Changing a minibinder against a HigB family toxin

The target is a type II toxin-antitoxin system HigB family toxin from the Bacteroidota/Chlorobiota group.

Target sequence, possibly one domain of the protein: MKPIRNLIDEIENGNFESPQELIKTRPDADCVHGGEFYFFDINIHRTLILIEFEENGAATIVWAGNHDDYELTFKNNRKVIKKWLRDNDWI

Starting minibinder, 89 residues long: SLEDLELTGDFSPEQREFLIRRYAFLDEFEDAVNAAIAAGDPNALEMEQDLVAAFRALKRFKDDPSEENYRAAQREYRRRRLRYLRYRQ

The two are predicted to dock like this:
Amino acid sequence: MKPIRNLIDEIENGNFESPQELIKTRPDADCVHGGEFYFFDINIHRTLILIEFEENGAATIVWAGNHDDYELTFKNNRKVIKKWLRDNDWI
Amino acid sequence: SLEDLELTGDFSPEQREFLIRRYAFLDEFEDAVNAAIAAGDPNALEMEQDLVAAFRALKRFKDDPSEENYRAAQREYRRRRLRYLRYRQ
């Protein structure tokens, strides 16, 4: 299975009850807000996923882009990421 | 991948052919999504969301082969394929 679908399948089949369980399985998960928003590196690009642990680990694709798009959009900065999430009505 | 697709005996020949062809489409679609993301294509996010939606519906039918889930997988395929063809233009 190719990397994007494999990641989604892994999150949904993993039945993760907490961020700690997710990180044990996917140590590359980078939590950036609220225990529920995670960046994953997929090949040469990043995907931001909302994982709702109370909804059986439901995964929502929030953002995707190459590394240049990531730096331009989020400036590698947690405060900028939070503002972006708020401006786009995710929080 | 298509080689990893395991079909058990709960599918009609028509449904089995549908699953095989649609998993093959998802392989092509994911390659296109990766290329779009790498290129900074403004449609890349929507393409990834479409890929995931099509995959979910197909997997739900594979895992729970009801007529309702079959029809849902067919609808999601038709909808997402049309959008994919528009992105290519």
């Amino acid at each position: 299975m190719k990397p994007i679908r494999n990641l989604i399948d892994e999150i949904e089949n993993g039945n993760f009850e907490s961020p700690q369980e997710l990180i044990k399985t996917r140590p590359d998960a980078d939590c950036v807000h609220g225990g529920e928003f995670y960046f994953f590196d997929i090949n040469i690009h990043r995907t931001l996923i909302l994982i709702e642990f109370e909804e059986n680990g439901a995964a929502t694709i929030v953002w995707a882009g190459n590394h240049d798009d990531y730096e331009l959009t989020f400036k590698n900065n947690r405060k900028v990421i939070k503002k972006w999430l708020r401006d786009n009505d995710w929080i | 991948s298509l080689e990893d697709l395991e079909l058990t005996g709960d599918f009609s020949p028509e449904q089995r052919e549908f699953l095989i062809r649609r998993y093959a489409f998802l392989d092509e679609f994911e390659d296109a999504v990766n290329a779009a993301i790498a290129a900074g294509d403004p449609n890349a996010l929507e393409m990834e969301q479409d890929l995931v939606a099509a995959f979910r519906a197909l997997k739900r039918f594979k895992d729970d082969p009801s007529e309702e889930n079959y029809r849902a997988a067919q609808r999601e395929y038709r909808r997402r394929r049309l959008r994919y063809l528009r992105y290519r233009q």

All structures and binding effects described here are computed predictions, not measurements.

What does changing binder Ser1 to Leu and Asn34 to His do to affinity? Predicted affinity falls sharply. Ser1, in a loop, only grazes target Met1, and Asn34, on helix 2, brushes target Ile4, Asn43 and His45. The variant has no reliable bound position, a loss these faint contacts do not explain. The starting sequence remains the working design.

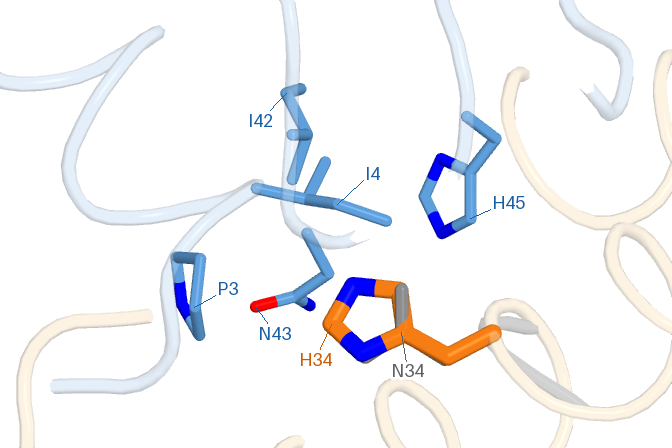
Asn34 to His, overlaid on the earlier pose, with the old side chain gray, the new one orange, and target Pro3, Ile4, Ile42, Asn43 and His45 blue. Only one of the repeated predictions is pictured each time, with dashes for its possible hydrogen bonds; the text counts only contacts that most of the models share.

True or false: Leu51 to Glu, on helix 3, makes the binder weaker? True, it is predicted to be much weaker. Leu51 rests against target Ile4 and Arg5, whereas the Glu variant finds no convincing fit. Burying a charge beside Ile4 probably costs more than any attraction to Arg5 returns, and Leu51 stays.

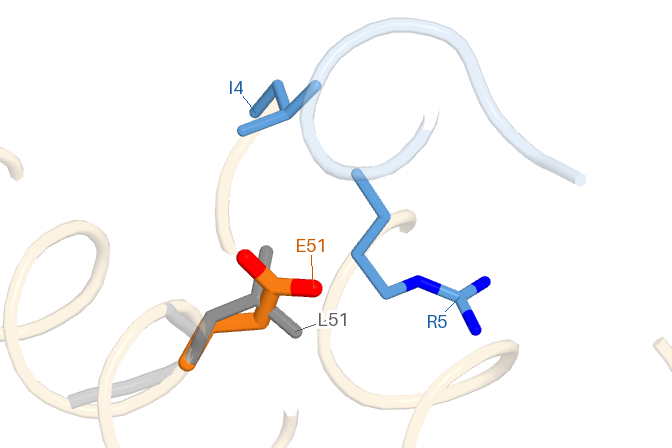
Leu51 to Glu, overlaid on the earlier pose beside target Ile4 and Arg5.

Is changing binder Leu26 to Tyr and Phe55 to Tyr harmful or helpful? Very harmful to the modelled complex. Leu26, on helix 2, and Phe55, on helix 3, both touch target Arg5, and Phe55 also meets target Met1 and Asp9. With both tyrosines, the binder cannot be placed with confidence. Either might crowd this patch, and neither is kept.

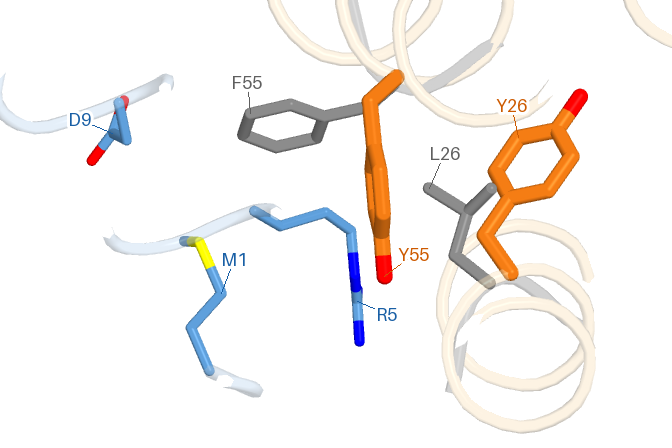
Leu26 to Tyr and Phe55 to Tyr, set on the earlier pose with target Met1, Arg5 and Asp9.

Is binding lower or higher after changing binder Asp27 to Tyr? Predicted binding is far lower, so Asp27 stays. From helix 2, it lies against target Lys2 and forms a salt bridge with target Arg5. Tyrosine cannot supply that negative charge, which may be why no dependable complex emerges.

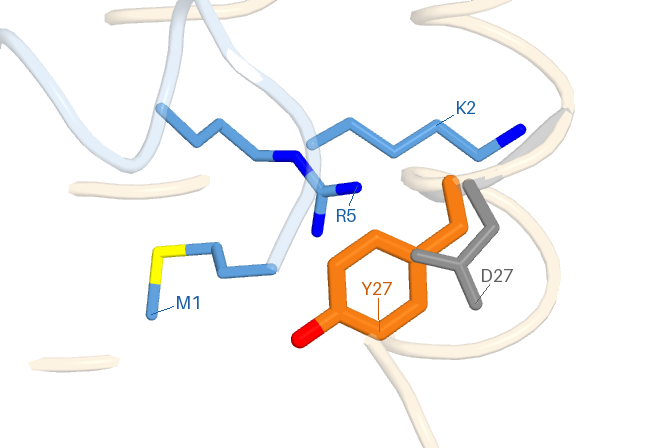
Asp27 to Tyr, set on the earlier pose with target Met1, Lys2 and Arg5.

How does affinity respond to changing binder Asn34 to Phe and Glu48 to Met? Computed affinity increases. Where Asn34 made only glancing contact, Phe34 settles against target Pro3, Ile4, Ile42 and His45. On helix 3, Met48 gives up the glutamate's hydrogen bond to target Thr47 but packs against it, still touching target Ile4 and Ile61. Binder Leu45 also reaches target Val62.

This largely nonpolar surface seems to suit greasy side chains, although the round cannot divide the credit between them. Both replacements enter the working design.

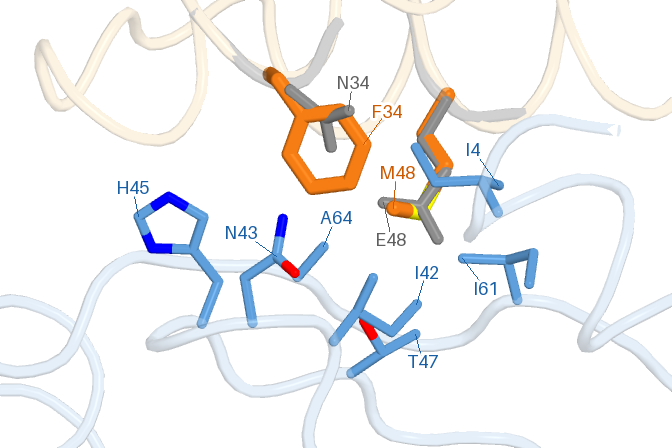
Asn34 to Phe and Glu48 to Met, among target Ile4, Ile42, His45, Thr47 and Ile61.

True or false: changing binder Phe55 to Val weakens binding? True, predicted binding weakens. The ring spans target Met1, Arg5 and Asp9, while valine reaches only Arg5 and is probably too small. Binder Leu26 also loses its contact with Arg5, binder Glu30 its hydrogen bond to that residue's backbone, and binder Leu45 its contact with target Val62. Phe55 is retained.

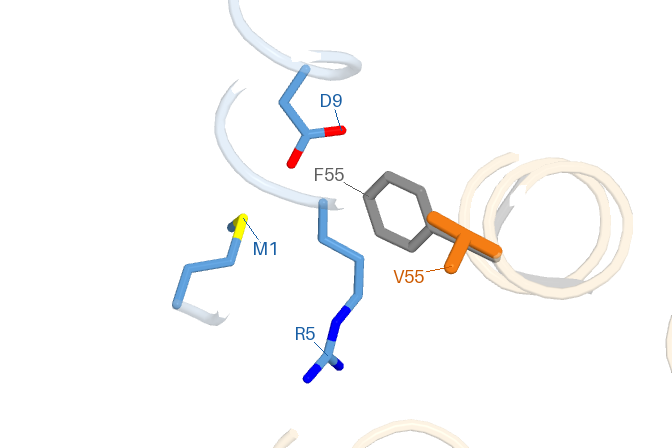
Phe55 to Val, beside target Met1, Arg5 and Asp9.

Does changing binder Leu26 to Trp harm or help the complex? It is predicted to do great harm and is dropped. Leucine fits against target Arg5, but tryptophan leaves no trustworthy bound arrangement. Together with the earlier tyrosine variant, this suggests little room for a large ring here.

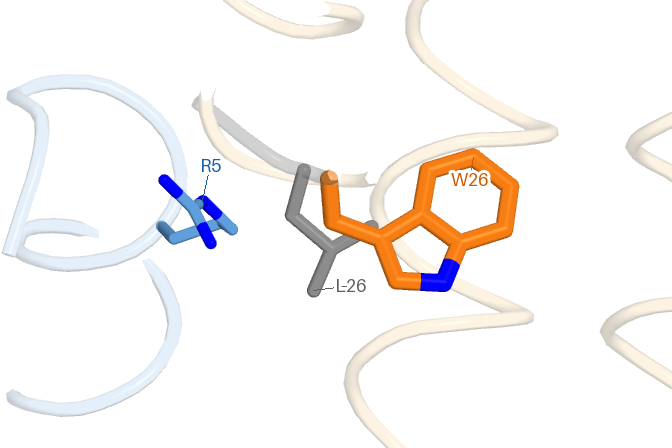
Leu26 to Trp, next to target Arg5.

Does binding go down or up on changing binder Phe34 to Tyr and Ile37 to Tyr, both on helix 2? Modelled binding goes far down. Tyr34 hydrogen bonds to the backbone of target Ile4 but leaves target Ile42 and His45. Tyr37 bonds to the backbone of target Ala64 but loses the isoleucine's contacts with target Asn66.

Elsewhere, binder Asp27 gains a hydrogen bond to target Lys2, while binder Glu30 and Ala38 lose theirs to target Arg5 and Asn66. The new bonds apparently cannot repay the disturbed fit, and neither replacement is kept.

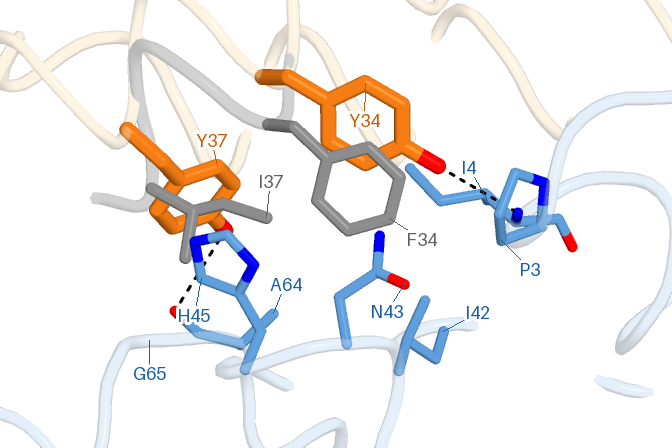
Phe34 to Tyr and Ile37 to Tyr, with target Pro3, Ile4, Ile42, His45, Ala64 and Gly65.

What is the effect on affinity of changing binder Ile37 to Leu? Predicted affinity rises. Leucine keeps the contacts with target His45 and Gly65 and the backbone hydrogen bond to target Asn66, but now packs against target Ala64 instead of Asn66. Its different branching may suit this surface, even though binder Ala38 loses its hydrogen bond to Asn66 and binder Met48 leaves target Thr47. Leu37 joins the working design.

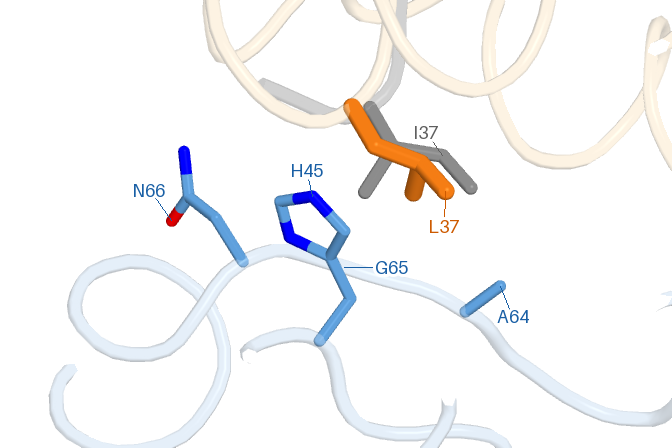
Ile37 to Leu, beside target His45, Ala64, Gly65 and Asn66.

True or false: Phe55 to His in the binder makes it weaker? False, it is predicted to become stronger, and His55 is carried forward. Histidine preserves the ring's packing against target Arg5 and Asp9 and adds a hydrogen bond to Asp9. A polar ring plausibly suits these charged neighbours. The gain comes despite lost salt bridges from binder Asp31 to target Lys2 and from binder Lys59 to Asp9.

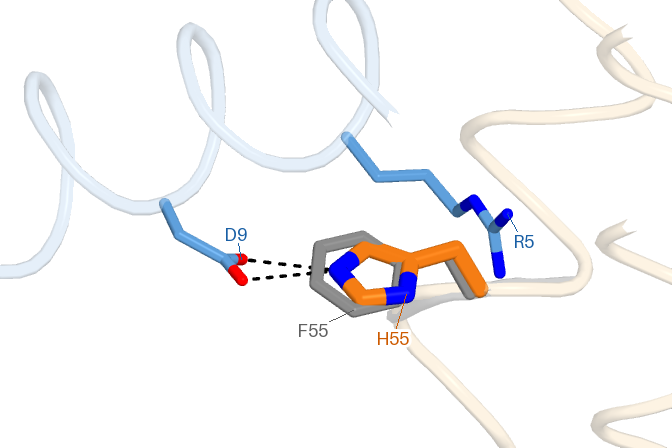
Phe55 to His, with target Arg5 and Asp9.

Is it harmful or helpful to change binder Phe29 to Leu and Lys59 to Arg? Helpful, by prediction. On helix 3, Lys59 merely touches target Asp9, whereas Arg59 forms salt bridges with target Asp9 and Glu12. Position 29, on helix 2, has no lasting target contact either way. Arginine's broad charged tip is the likelier cause, but its effect is not isolated. The working design takes both replacements.

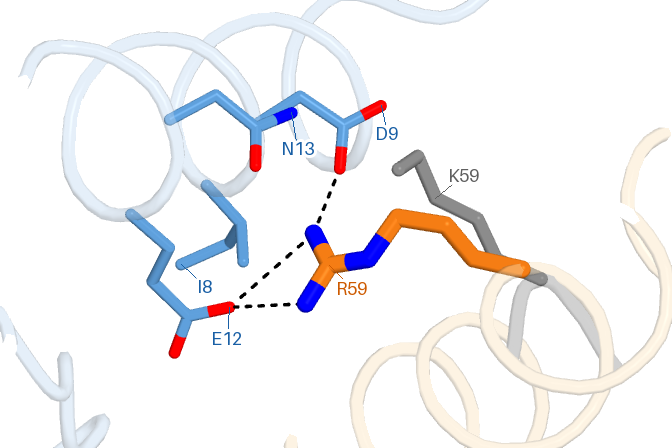
Lys59 to Arg, near target Ile8, Asp9, Glu12 and Asn13.

Is binding lower or higher after changing binder Met48 to Leu? Computed binding is lower. Both side chains touch target Ile4 and Ile61, but only methionine extends to target Ala64. Its length and flexibility seem to matter, since the variant falls behind even with links restored from binder Asp31 to target Lys2 and from binder Ala38 to target Asn66. Met48 stays.

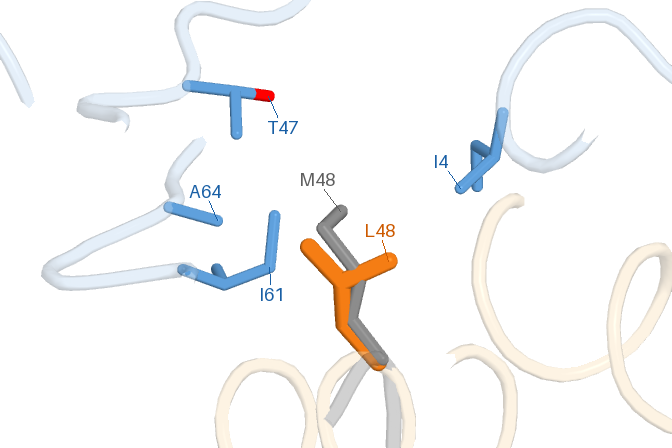
Met48 to Leu, among target Ile4, Thr47, Ile61 and Ala64.

What happens to affinity on changing binder Met48 to Lys? Predicted affinity drops steeply, and the replacement is discarded. Methionine nestles among target Ile4, Ile61 and Ala64, while the lysine variant has no well-defined placement. Lysine is also long and flexible, so its charge is the likely problem in these nonpolar surroundings.

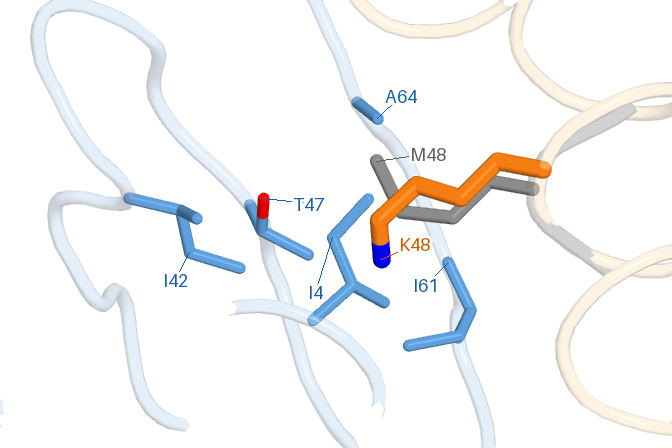
Met48 to Lys, overlaid on the earlier pose with target Ile4, Ile42, Thr47, Ile61 and Ala64.

True or false: Glu6 to Leu, on binder helix 1, weakens binding? False, predicted binding hardly shifts. Neither side chain makes sustained contact with the target, which probably explains the indifference. The working design keeps Glu6.

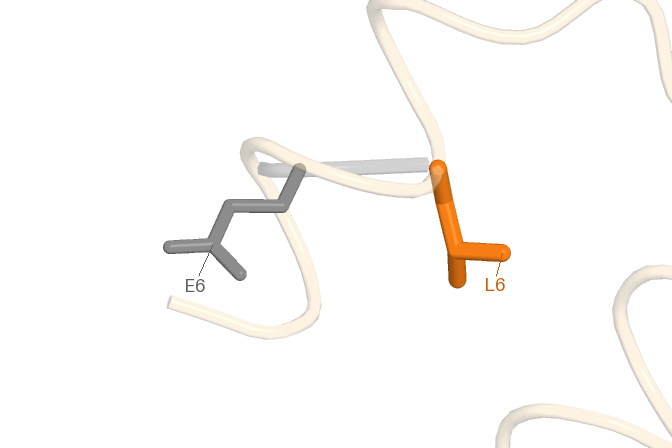
Glu6 to Leu, with the old binder laid onto the new pose and no target residue near enough to draw.

Does changing binder Asp27 to Lys hurt or help? It badly hurts the predicted complex. The aspartate's salt bridge to target Arg5 gives way to a positive charge close to that arginine. The binder sits differently, with Lys27 pairing with target Glu12, plausibly because the original attraction has become a repulsion. Asp27 remains.

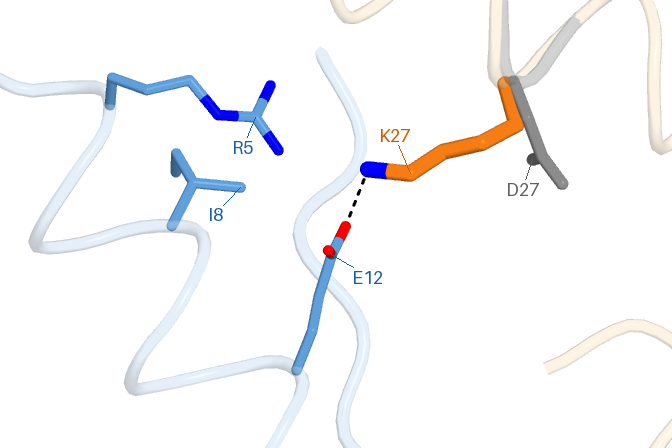
Asp27 to Lys, with the old binder laid onto the new pose beside target Arg5, Ile8 and Glu12.

Is binding weaker or stronger after changing binder Phe34 to Asn and Met48 to Trp? It is expected to be far weaker. Phe34 covers target Pro3, Ile4, Ile42, Asn43 and His45, and Met48 meets target Ile4, Ile61 and Ala64. The variant has no credible docked position. Asparagine may cover too little or tryptophan may be too bulky, but this round cannot tell which. Neither is kept.

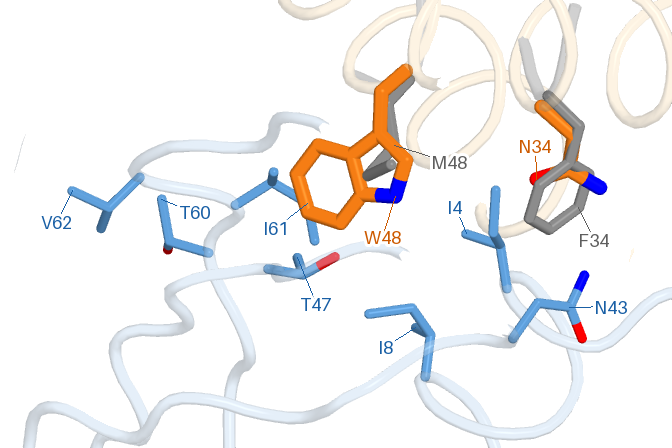
Phe34 to Asn and Met48 to Trp, set on the earlier pose with target Ile4, Asn43, Thr47 and Ile61.

The best design overall carries Phe29 to Leu, Asn34 to Phe, Ile37 to Leu, Glu48 to Met, Phe55 to His and Lys59 to Arg. It is predicted to bind far better than the start, with a confidently modelled interface.

Final sequence: SLEDLELTGDFSPEQREFLIRRYAFLDELEDAVFAALAAGDPNALEMMQDLVAAHRALRRFKDDPSEENYRAAQREYRRRRLRYLRYRQ

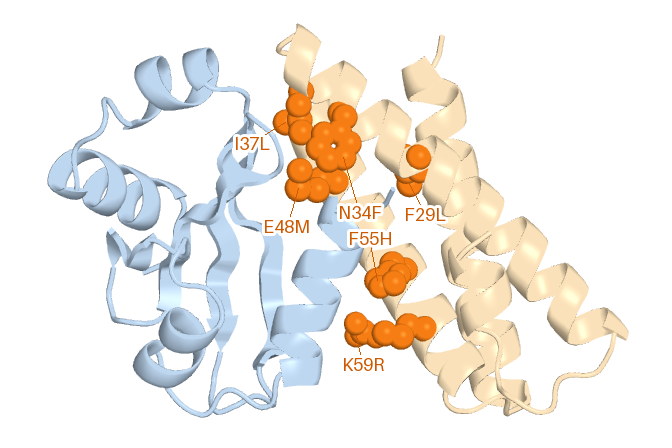
The whole final complex, with the target pale blue, the binder pale orange and the side chains that differ from the start as orange spheres.

The predictions favor a binder whose helices 2 and 3 give nonpolar cover to the surface around target Ile4, His45, Ile61 and Ala64. That means phenylalanine at binder position 34, leucine at 37 and 51, and a long, uncharged methionine at 48. Binder Val33, Leu45 and Val52 add packing, though no round varies them.

Around target Arg5, Asp9 and Glu12, the predictions favor complementary charges and polar groups: aspartate at binder position 27, a hydrogen-bonding histidine at 55 and probably arginine at 59, with leucine at 26 against Arg5. The unchanged binder Glu30, Gln49 and Arg56 supply hydrogen bonds to the target's backbone. The predictions disfavor charge at 48 or 51, loss of the acid at 27, large rings at 26, a small side chain at 55, and tyrosines together at 34 and 37.